Biochemist: The target is a helix-turn-helix transcriptional regulator from a Saprospiraceae bacterium: MQDYNNLINQLKARKEELSLTQEQIADRMQTERVRVNELFSPKKTNMTVKTLLKLCKALNVTIQINPNSTKSSLT

The starting nanobody, numbered sequentially along its chain, is: QVQLVETGGGLVQAGGSLRLSCVASGGTSSIYSMGWFRQAPGKERDFVAGIRIYNGNTYYQDSVKGRFTISRDNAKNTVYLQMNSLKPEDTAVYYCKAVLRTDSNGTGFKHVWGRGTLVTVSS

Predicted structure:
């Protein structure tokens, strides 16, 4: 839950950084403004990976998977 | 309350360079990121470049990538936009923008705008 909320907060900040309205994001995602509003709702607890990737594309961000920094390379 | 003041606009020949400055004052500890937008006559205000204060990461509109550089003076709450290889289509009023956190938990954001500075690129 914390990681999901942190991700959504980063996307909210990105929306503000780009000065995009929810309607503009909805147009980019080819969906309704009400749907975009639900994606940013504090009551929303998940979304599909497909939806997340569409949202990231609308906000001009990409998701990268980075290996954890661990001591496993020493063992 | 954060206030932003832009300077450095003016008239320049195509291929030339300008450096814009944006000085932030007031409660600047709430600033999450700063950036530049531009508005050409008859058009909407468009994103140009931004920088995140906490890590220095920068991001650019594709059309300015490689020609414009955003930077920050860590000591002075100032961001710069170095604009090189200027083209007539870069002509616009350039606005500084700051994104502010509204709470300590990092769940809310708002923004403030500067007054803008005119950049005119003649052919």
């Amino acid at each position: 839950m914390q990681d999901y909320n942190n991700l959504i907060n980063q996307l909210k900040a990105r929306k503000e950084e780009l000065s995009l309205t929810q309607e503009q994001i909805a147009d980019r995602m080819q969906t309704e403004r009400v749907r975009v509003n639900e994606l940013f709702s504090p009551k929303k607890t998940n979304m599909t990976v497909k939806t997340l990737l569409k949202l990231c594309k609308a906000l001009n961000v990409t998701i990268q998977i980075n290996p954890n920094s661990t001591k496993s390379s020493l063992t | 309350q954060v206030q932003l003041v832009e300077t450095g606009g003016g008239l320049v020949q195509a291929g030339g360079s300008l450096r814009l400055s944006c000085v932030a004052s007031g409660g600047t500890s709430s600033i999450y990121s700063m950036g530049w937008f531009r508005q050409a006559p008859g058009k909407e205000r468009d994103f140009v470049a931004g920088i995140r204060i906490y890590n220095g990461n920068t991001y650019y509109q594709d059309s300015v990538k490689g020609r414009f550089t955003i930077s920050r003076d860590n000591a002075k709450n100032t961001v710069y936009l170095q604009m090189n290889s200027l083209k007539p289509e870069d002509t616009a009023v350039y606005y500084c923008k700051a994104v502010l956190r509204t709470d300590s938990n990092g769940t809310g954001f708002k923004h403030v705008w500067g007054r803008g500075t005119l950049v005119t690129v003649s052919s």

Structural biologist: All structures and outcomes here are computed predictions, plausible but not verified by measurement.

Biochemist: True or false: compared with the starting design, S33D/R52L changes binding very little.

Structural biologist: False; predicted binding deteriorates sharply. In the starting design, our first parent, Ser33 in CDR1 hydrogen-bonds to the target's Glu17, and Arg52 in CDR2 forms a salt bridge with it. The candidate has no reliable pose, plausibly because it removes a positive partner and puts an acid beside that glutamate.

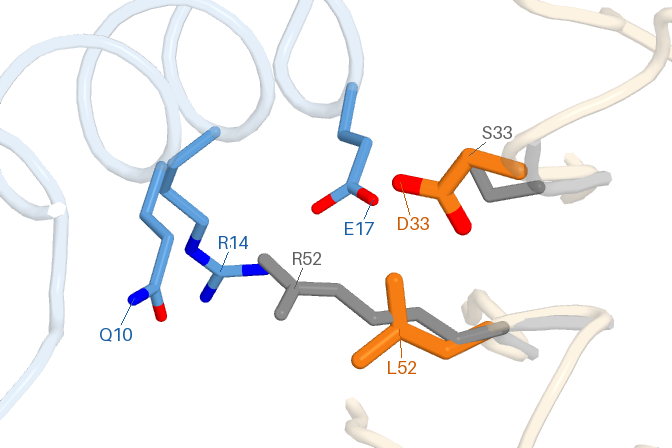
S33D/R52L overlaid on the parent's pose near target Gln10, Arg14 and Glu17, with old side chains gray, new ones orange and target residues blue. In every panel, a dashed line is a polar contact in that particular model; a bond that most other predictions lack is treated as absent in the text.

Biochemist: Would you expect S33K/Y59N to help the binder engage the target?

Structural biologist: No, it should hinder engagement severely. The parent's Tyr59, in CDR2, lies against target Arg14 and joins Ser33 in hydrogen-bonding to Glu17. No convincing complex emerges. Lysine complements glutamate in charge, but may be too long here, while asparagine gives up the ring's packing.

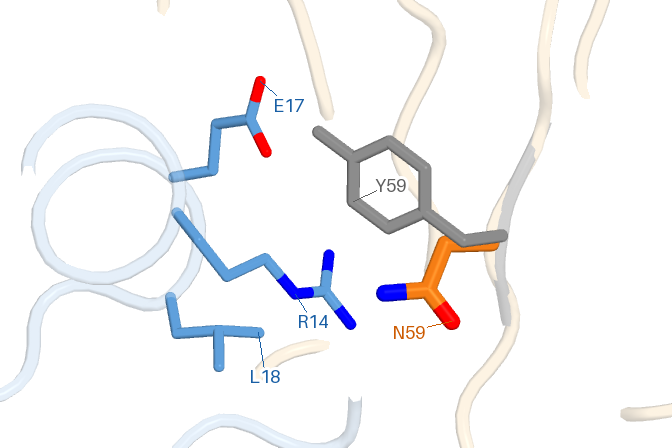
Y59N overlaid on the parent's pose near target Arg14, Glu17 and Leu18.

Biochemist: Statement: Y32L/H111N would impair recognition of the target. True?

Structural biologist: Not true; predicted recognition stays steady. In CDR1, Leu32 only grazes target Ala13, where tyrosine packed. In CDR3, Asn111 keeps histidine's hydrogen bond to target Glu16 but loses its packing. The binder's Tyr59 gains contact with target Leu18, perhaps compensating. The parent stays.

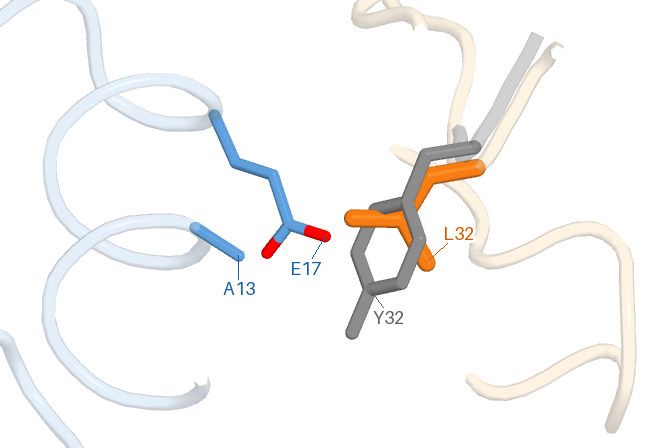
Y32L beside target Ala13 and Glu17.

Biochemist: With Y59R/K110H, does the binder become less sticky toward the target?

Structural biologist: No, it is predicted to be about equally sticky, so the parent stays. Arg59 still packs against target Arg14 but brings like charges together and loses the bond to Glu17. A new hydrogen bond to the target's Asn60 backbone may offset that. CDR3 position 110 only brushes target Glu16 either way.

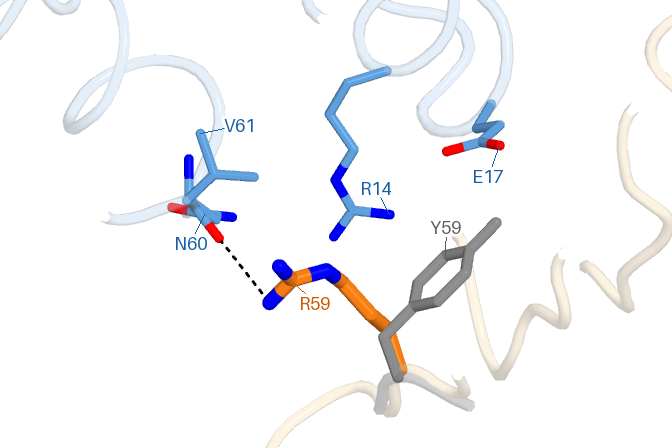
Y59R among target Arg14, Glu17, Asn60 and Val61.

Biochemist: True or false: S33P/H111R makes little difference to binding.

Structural biologist: False; modelled binding falls steeply, leaving no trustworthy pose. Proline lacks the hydroxyl that Ser33 offers target Glu17, and arginine may overreach the space where His111 meets target Glu16. Either could be responsible.

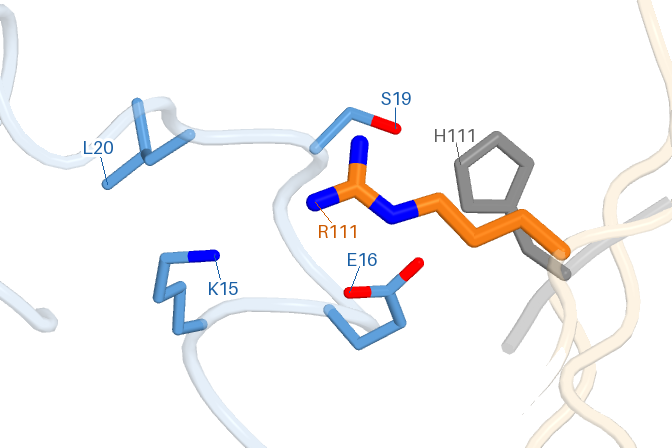
H111R overlaid on the parent's pose near target Lys15, Glu16, Ser19 and Leu20.

Biochemist: Should N55T/T107S help engagement?

Structural biologist: Yes, it is expected to help, and this becomes the parent. In CDR3, Thr107 only skims target Asn9 and Lys12, whereas Ser107 hydrogen-bonds to Lys12 through its backbone. Losing a methyl group may let the loop settle closer. CDR2 position 55 makes no lasting contact either way, though it could contribute indirectly.

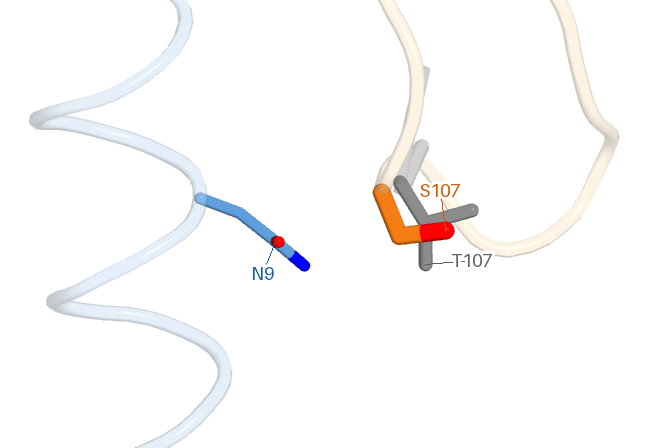
T107S beside target Asn9.

Biochemist: Y32R/F109L would impair recognition. True?

Structural biologist: True, recognition would be badly impaired, with no dependable pose predicted. The parent's Phe109, in CDR3, covers target Lys12, Ala13 and Glu16, and Tyr32 also rests on Ala13. Losing both rings probably uncovers this stretch of helix, and arginine is a poor partner for alanine's methyl group.

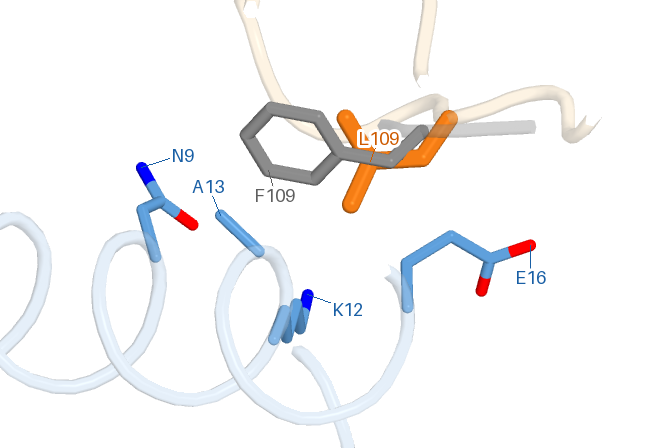
F109L overlaid on the parent's pose near target Asn9, Lys12, Ala13 and Glu16.

Biochemist: Does Y59D/H111Q make the binder less sticky?

Structural biologist: No, it is predicted to become stickier, and both mutations carry forward. Asp59 replaces packing against target Arg14 with a salt bridge. Where histidine reached only target Glu16, Gln111 packs against and hydrogen-bonds to both Glu16 and Ser19, and also bonds to the Glu16 backbone. The binder's Lys97 shifts from Ser19 toward Glu17, and Phe109 loses contact with Glu16. Charge pairing and the flexible amide could both contribute.

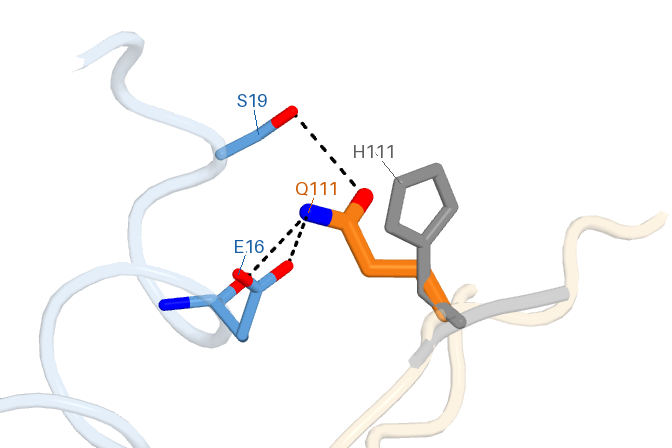
H111Q beside target Glu16 and Ser19.

Biochemist: True or false: Y32W/K97P/F109P leaves binding much as it is.

Structural biologist: False; computed binding deteriorates drastically, and the pose becomes uncertain. The parent's Lys97, in CDR3, hydrogen-bonds to the target backbone at Glu16 and Glu17, which proline cannot do. Two prolines may also distort the loop, while Phe109's ring disappears and tryptophan adds bulk near target Ala13.

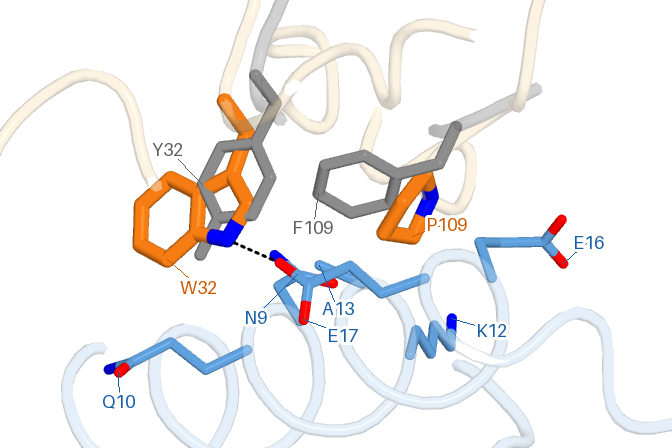
F109P and Y32W near target Asn9, Lys12, Ala13, Glu16 and Glu17.

Biochemist: Would you expect Y32L/V99Y to help?

Structural biologist: No, it should hinder engagement greatly; no credible pose is found. The parent's Val99, in CDR3, nestles against target Glu16 and Glu17, where tyrosine may not fit. Y32L was tolerated in an earlier candidate, so suspicion falls on V99Y, although the parent has since changed.

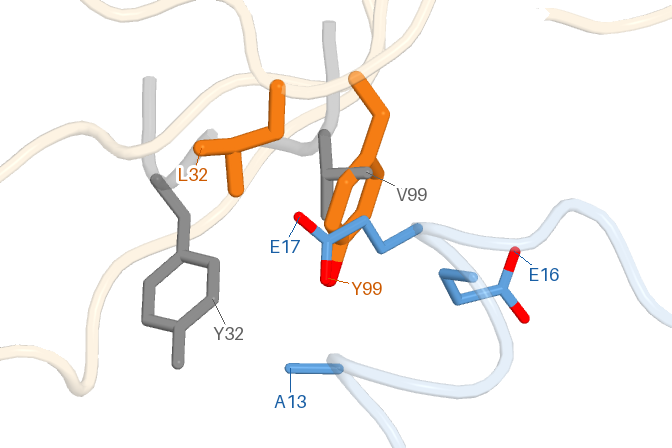
V99Y and Y32L near target Ala13, Glu16 and Glu17.

Biochemist: Statement: R52Y/D59V would impair recognition. True?

Structural biologist: True, predicted recognition suffers heavily. The binder gives up two salt bridges, Arg52 to target Glu17 and Asp59 to target Arg14. Neutral replacements cannot supply that charge pairing, which probably explains why no stable placement appears.

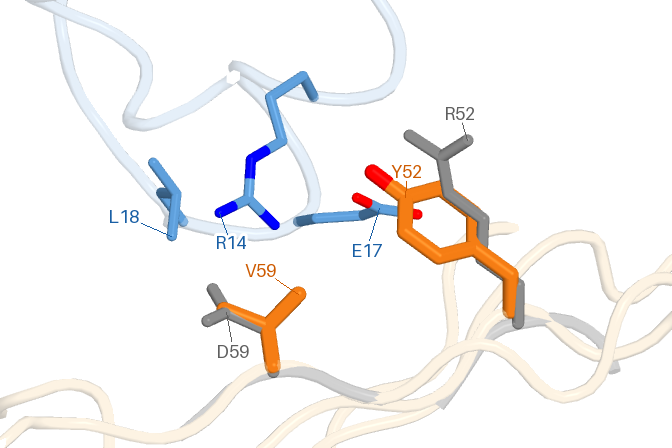
R52Y/D59V overlaid on the parent's pose near target Arg14, Glu17 and Leu18.

Biochemist: Is the D59E/F109Q candidate less sticky?

Structural biologist: Yes, far less sticky in the prediction, with no reliable pose. Glutamate retains the charge that pairs with target Arg14, though its extra length could disturb the geometry. Glutamine removes the aromatic surface over target Lys12 and Ala13, which seems the likelier cause.

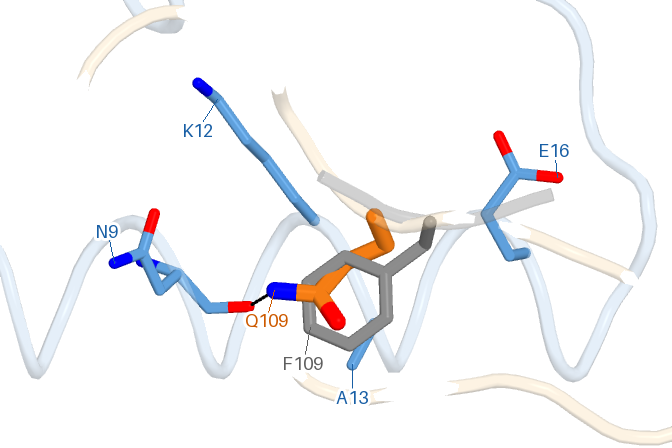
F109Q near target Asn9, Lys12, Ala13 and Glu16.

Biochemist: True or false: G106F/Q111N hardly changes binding.

Structural biologist: False; predicted binding deteriorates. In CDR3, Gly106 makes a backbone hydrogen bond to target Asn9, which Phe106 merely brushes. Asn111 keeps a bond to target Glu16 but loses Ser19, presumably because it is shorter than glutamine. The binder's Lys97 also lets go of Glu17, although Tyr32 gains contact there.

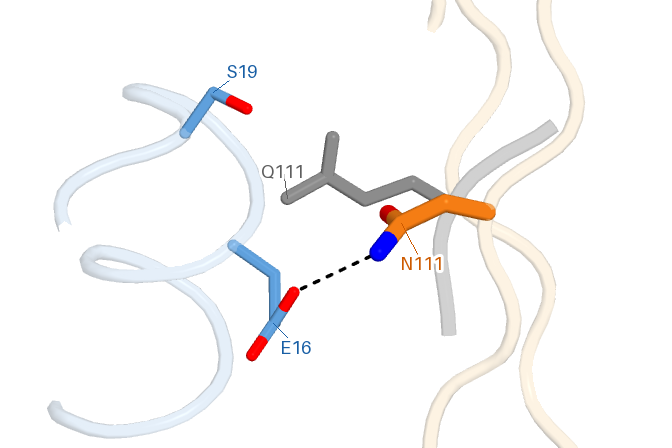
Q111N beside target Glu16 and Ser19.

Biochemist: Would Y54G/L100V/G108S help the binder engage?

Structural biologist: Yes, it should help, and this is the new parent. None of these positions, 54 in CDR2 or 100 and 108 in CDR3, touches the target consistently before or after. The binder's Ser107 regains its backbone bond to target Lys12, which had slipped, while Gln111 loses its bond to the Glu16 backbone. The contacts don't clearly explain the gain; loop shape might.

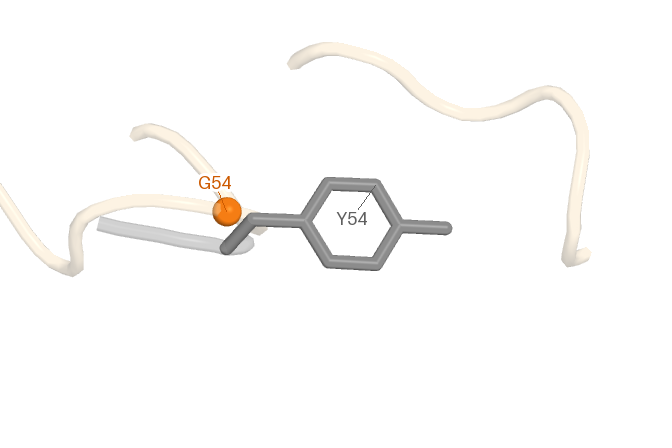
Y54G, with no target residue close enough to be drawn.

Biochemist: R52Y/F109Y would impair recognition. True?

Structural biologist: True, modelled recognition is severely impaired, and no pose is convincing. Arg52 sits near the like-charged target Arg14, but removing it also sacrifices the salt bridge to Glu17. Tyr109 keeps a ring for target Lys12 and Ala13, and the effect of its added hydroxyl can't be separated out.

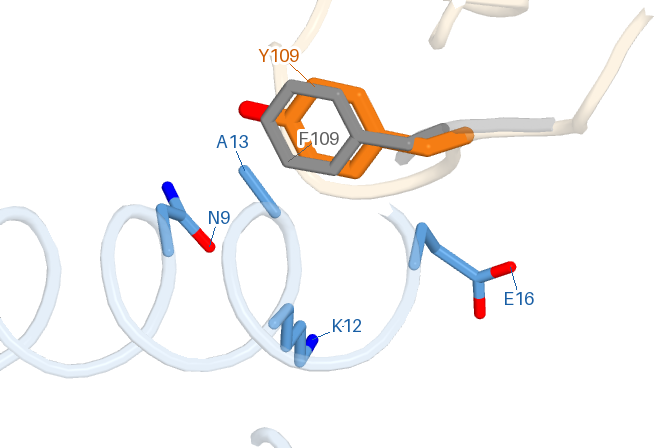
F109Y near target Asn9, Lys12, Ala13 and Glu16.

Biochemist: With S33N/K97R, does the binder lose stickiness?

Structural biologist: Yes, it is predicted to be much less sticky. Asn33 touches target Glu17 without serine's hydrogen bond. Arg97 keeps lysine's bonds to the target backbone but stops packing on Glu17, as do the binder's Arg52 and Val99, and framework Phe37 loses target Leu18. The larger side chains may be wedging the surfaces apart.

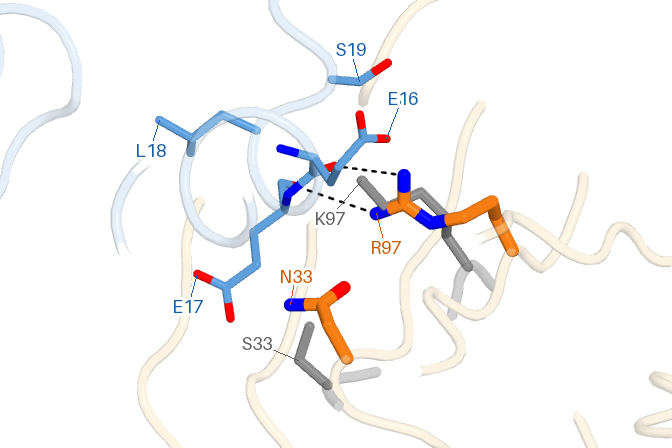
K97R and S33N near target Glu16, Glu17, Leu18 and Ser19.

Biochemist: True or false: G106R/S107D/F109L has little effect on binding.

Structural biologist: False; expected binding drops sharply. The backbone bonds from binder positions 106 and 107 to target Asn9 and Lys12 vanish, although Asp107 bonds to Asn9 instead. Leu109 contacts Ala13 and Glu16 but no longer Lys12, and Gln111 trades packing on Ser19 for a bond to the Glu16 backbone. Losing both holds on Lys12 may be costly.

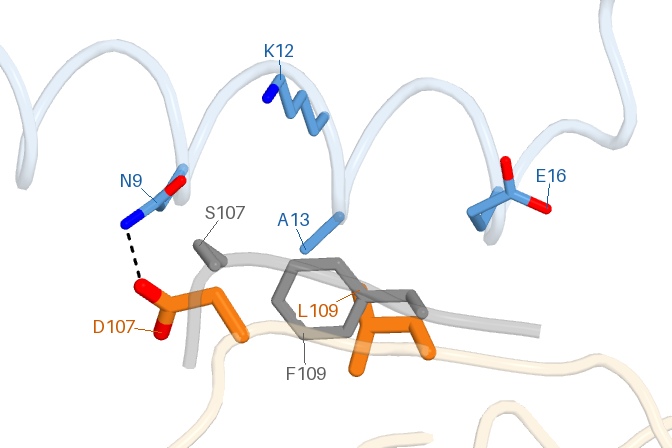
F109L and S107D near target Asn9, Lys12, Ala13 and Glu16.

Biochemist: Would you expect S33W/D59F/V99I to help?

Structural biologist: No, it should hinder engagement badly, with no dependable pose. Tryptophan and isoleucine add bulk where the binder's Ser33 and Val99 meet target Glu17, and phenylalanine cannot form a salt bridge with Arg14. Crowding and lost polar contacts are both plausible causes.

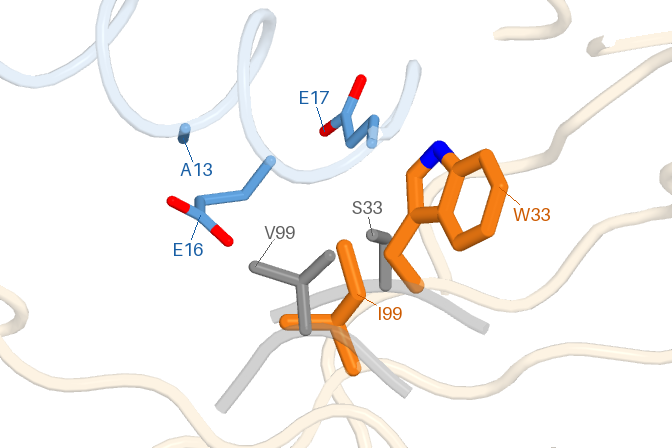
V99I and S33W near target Ala13, Glu16 and Glu17.

Biochemist: Statement: M34V/K97N/R101I would impair recognition. True?

Structural biologist: Not true; predicted recognition improves, and all three mutations are kept. Asn97 gives up lysine's bonds to the target backbone and only grazes Glu16, and the binder's Gly106 loses its bond to Asn9. Framework Trp113, however, now packs on target Ser19, perhaps because a shorter residue 97 makes room. Positions 34 in CDR1 and 101 in CDR3 have no persistent contacts, so the cause remains uncertain.

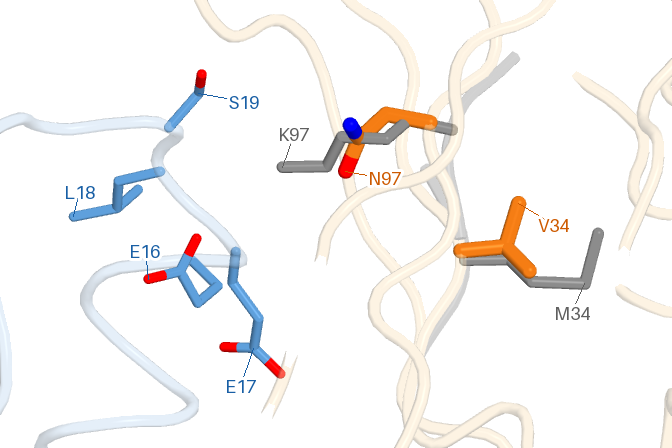
K97N and M34V near target Glu16, Glu17, Leu18 and Ser19.

Biochemist: Which design is best overall?

Structural biologist: That last candidate, which has a confidently modelled interface and is predicted to bind far better than the start. It carries M34V/Y54G/N55T/Y59D/K97N/L100V/R101I/T107S/G108S/H111Q: QVQLVETGGGLVQAGGSLRLSCVASGGTSSIYSVGWFRQAPGKERDFVAGIRIGTGNTDYQDSVKGRFTISRDNAKNTVYLQMNSLKPEDTAVYYCNAVVITDSNGSSFKQVWGRGTLVTVSS

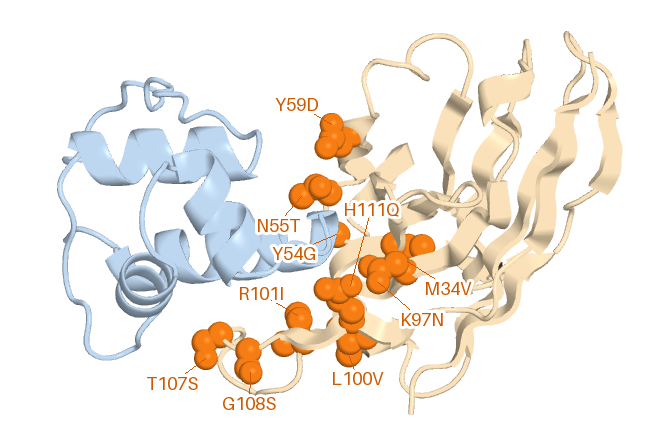
The final complex, with the target pale blue, the binder pale orange and side chains that differ from the start as orange spheres.

Biochemist: What does this target want from a binder?

Structural biologist: The predictions favor a close fit along the target's helix from Lys12 to Leu18, and at the adjoining Ser19. Target Glu17 is central, met by a small hydroxyl at binder position 33, arginine at 52 and compact valine at 99. Aspartate at 59 pairs with target Arg14, and glutamine at 111 spans Glu16 and Ser19.

Phe109 covers target Lys12 and Ala13, aided by Ser107's backbone bond and the seemingly more replaceable Tyr32. Framework Phe37, Phe47 and Trp113 supply aromatic packing around target Leu18 and Ser19.

The predictions argue against adding bulk around Glu17, removing Arg52's charge, replacing Phe109 or putting proline at contact positions. Because mutations always come in groups here, these preferences are inferences rather than isolated effects.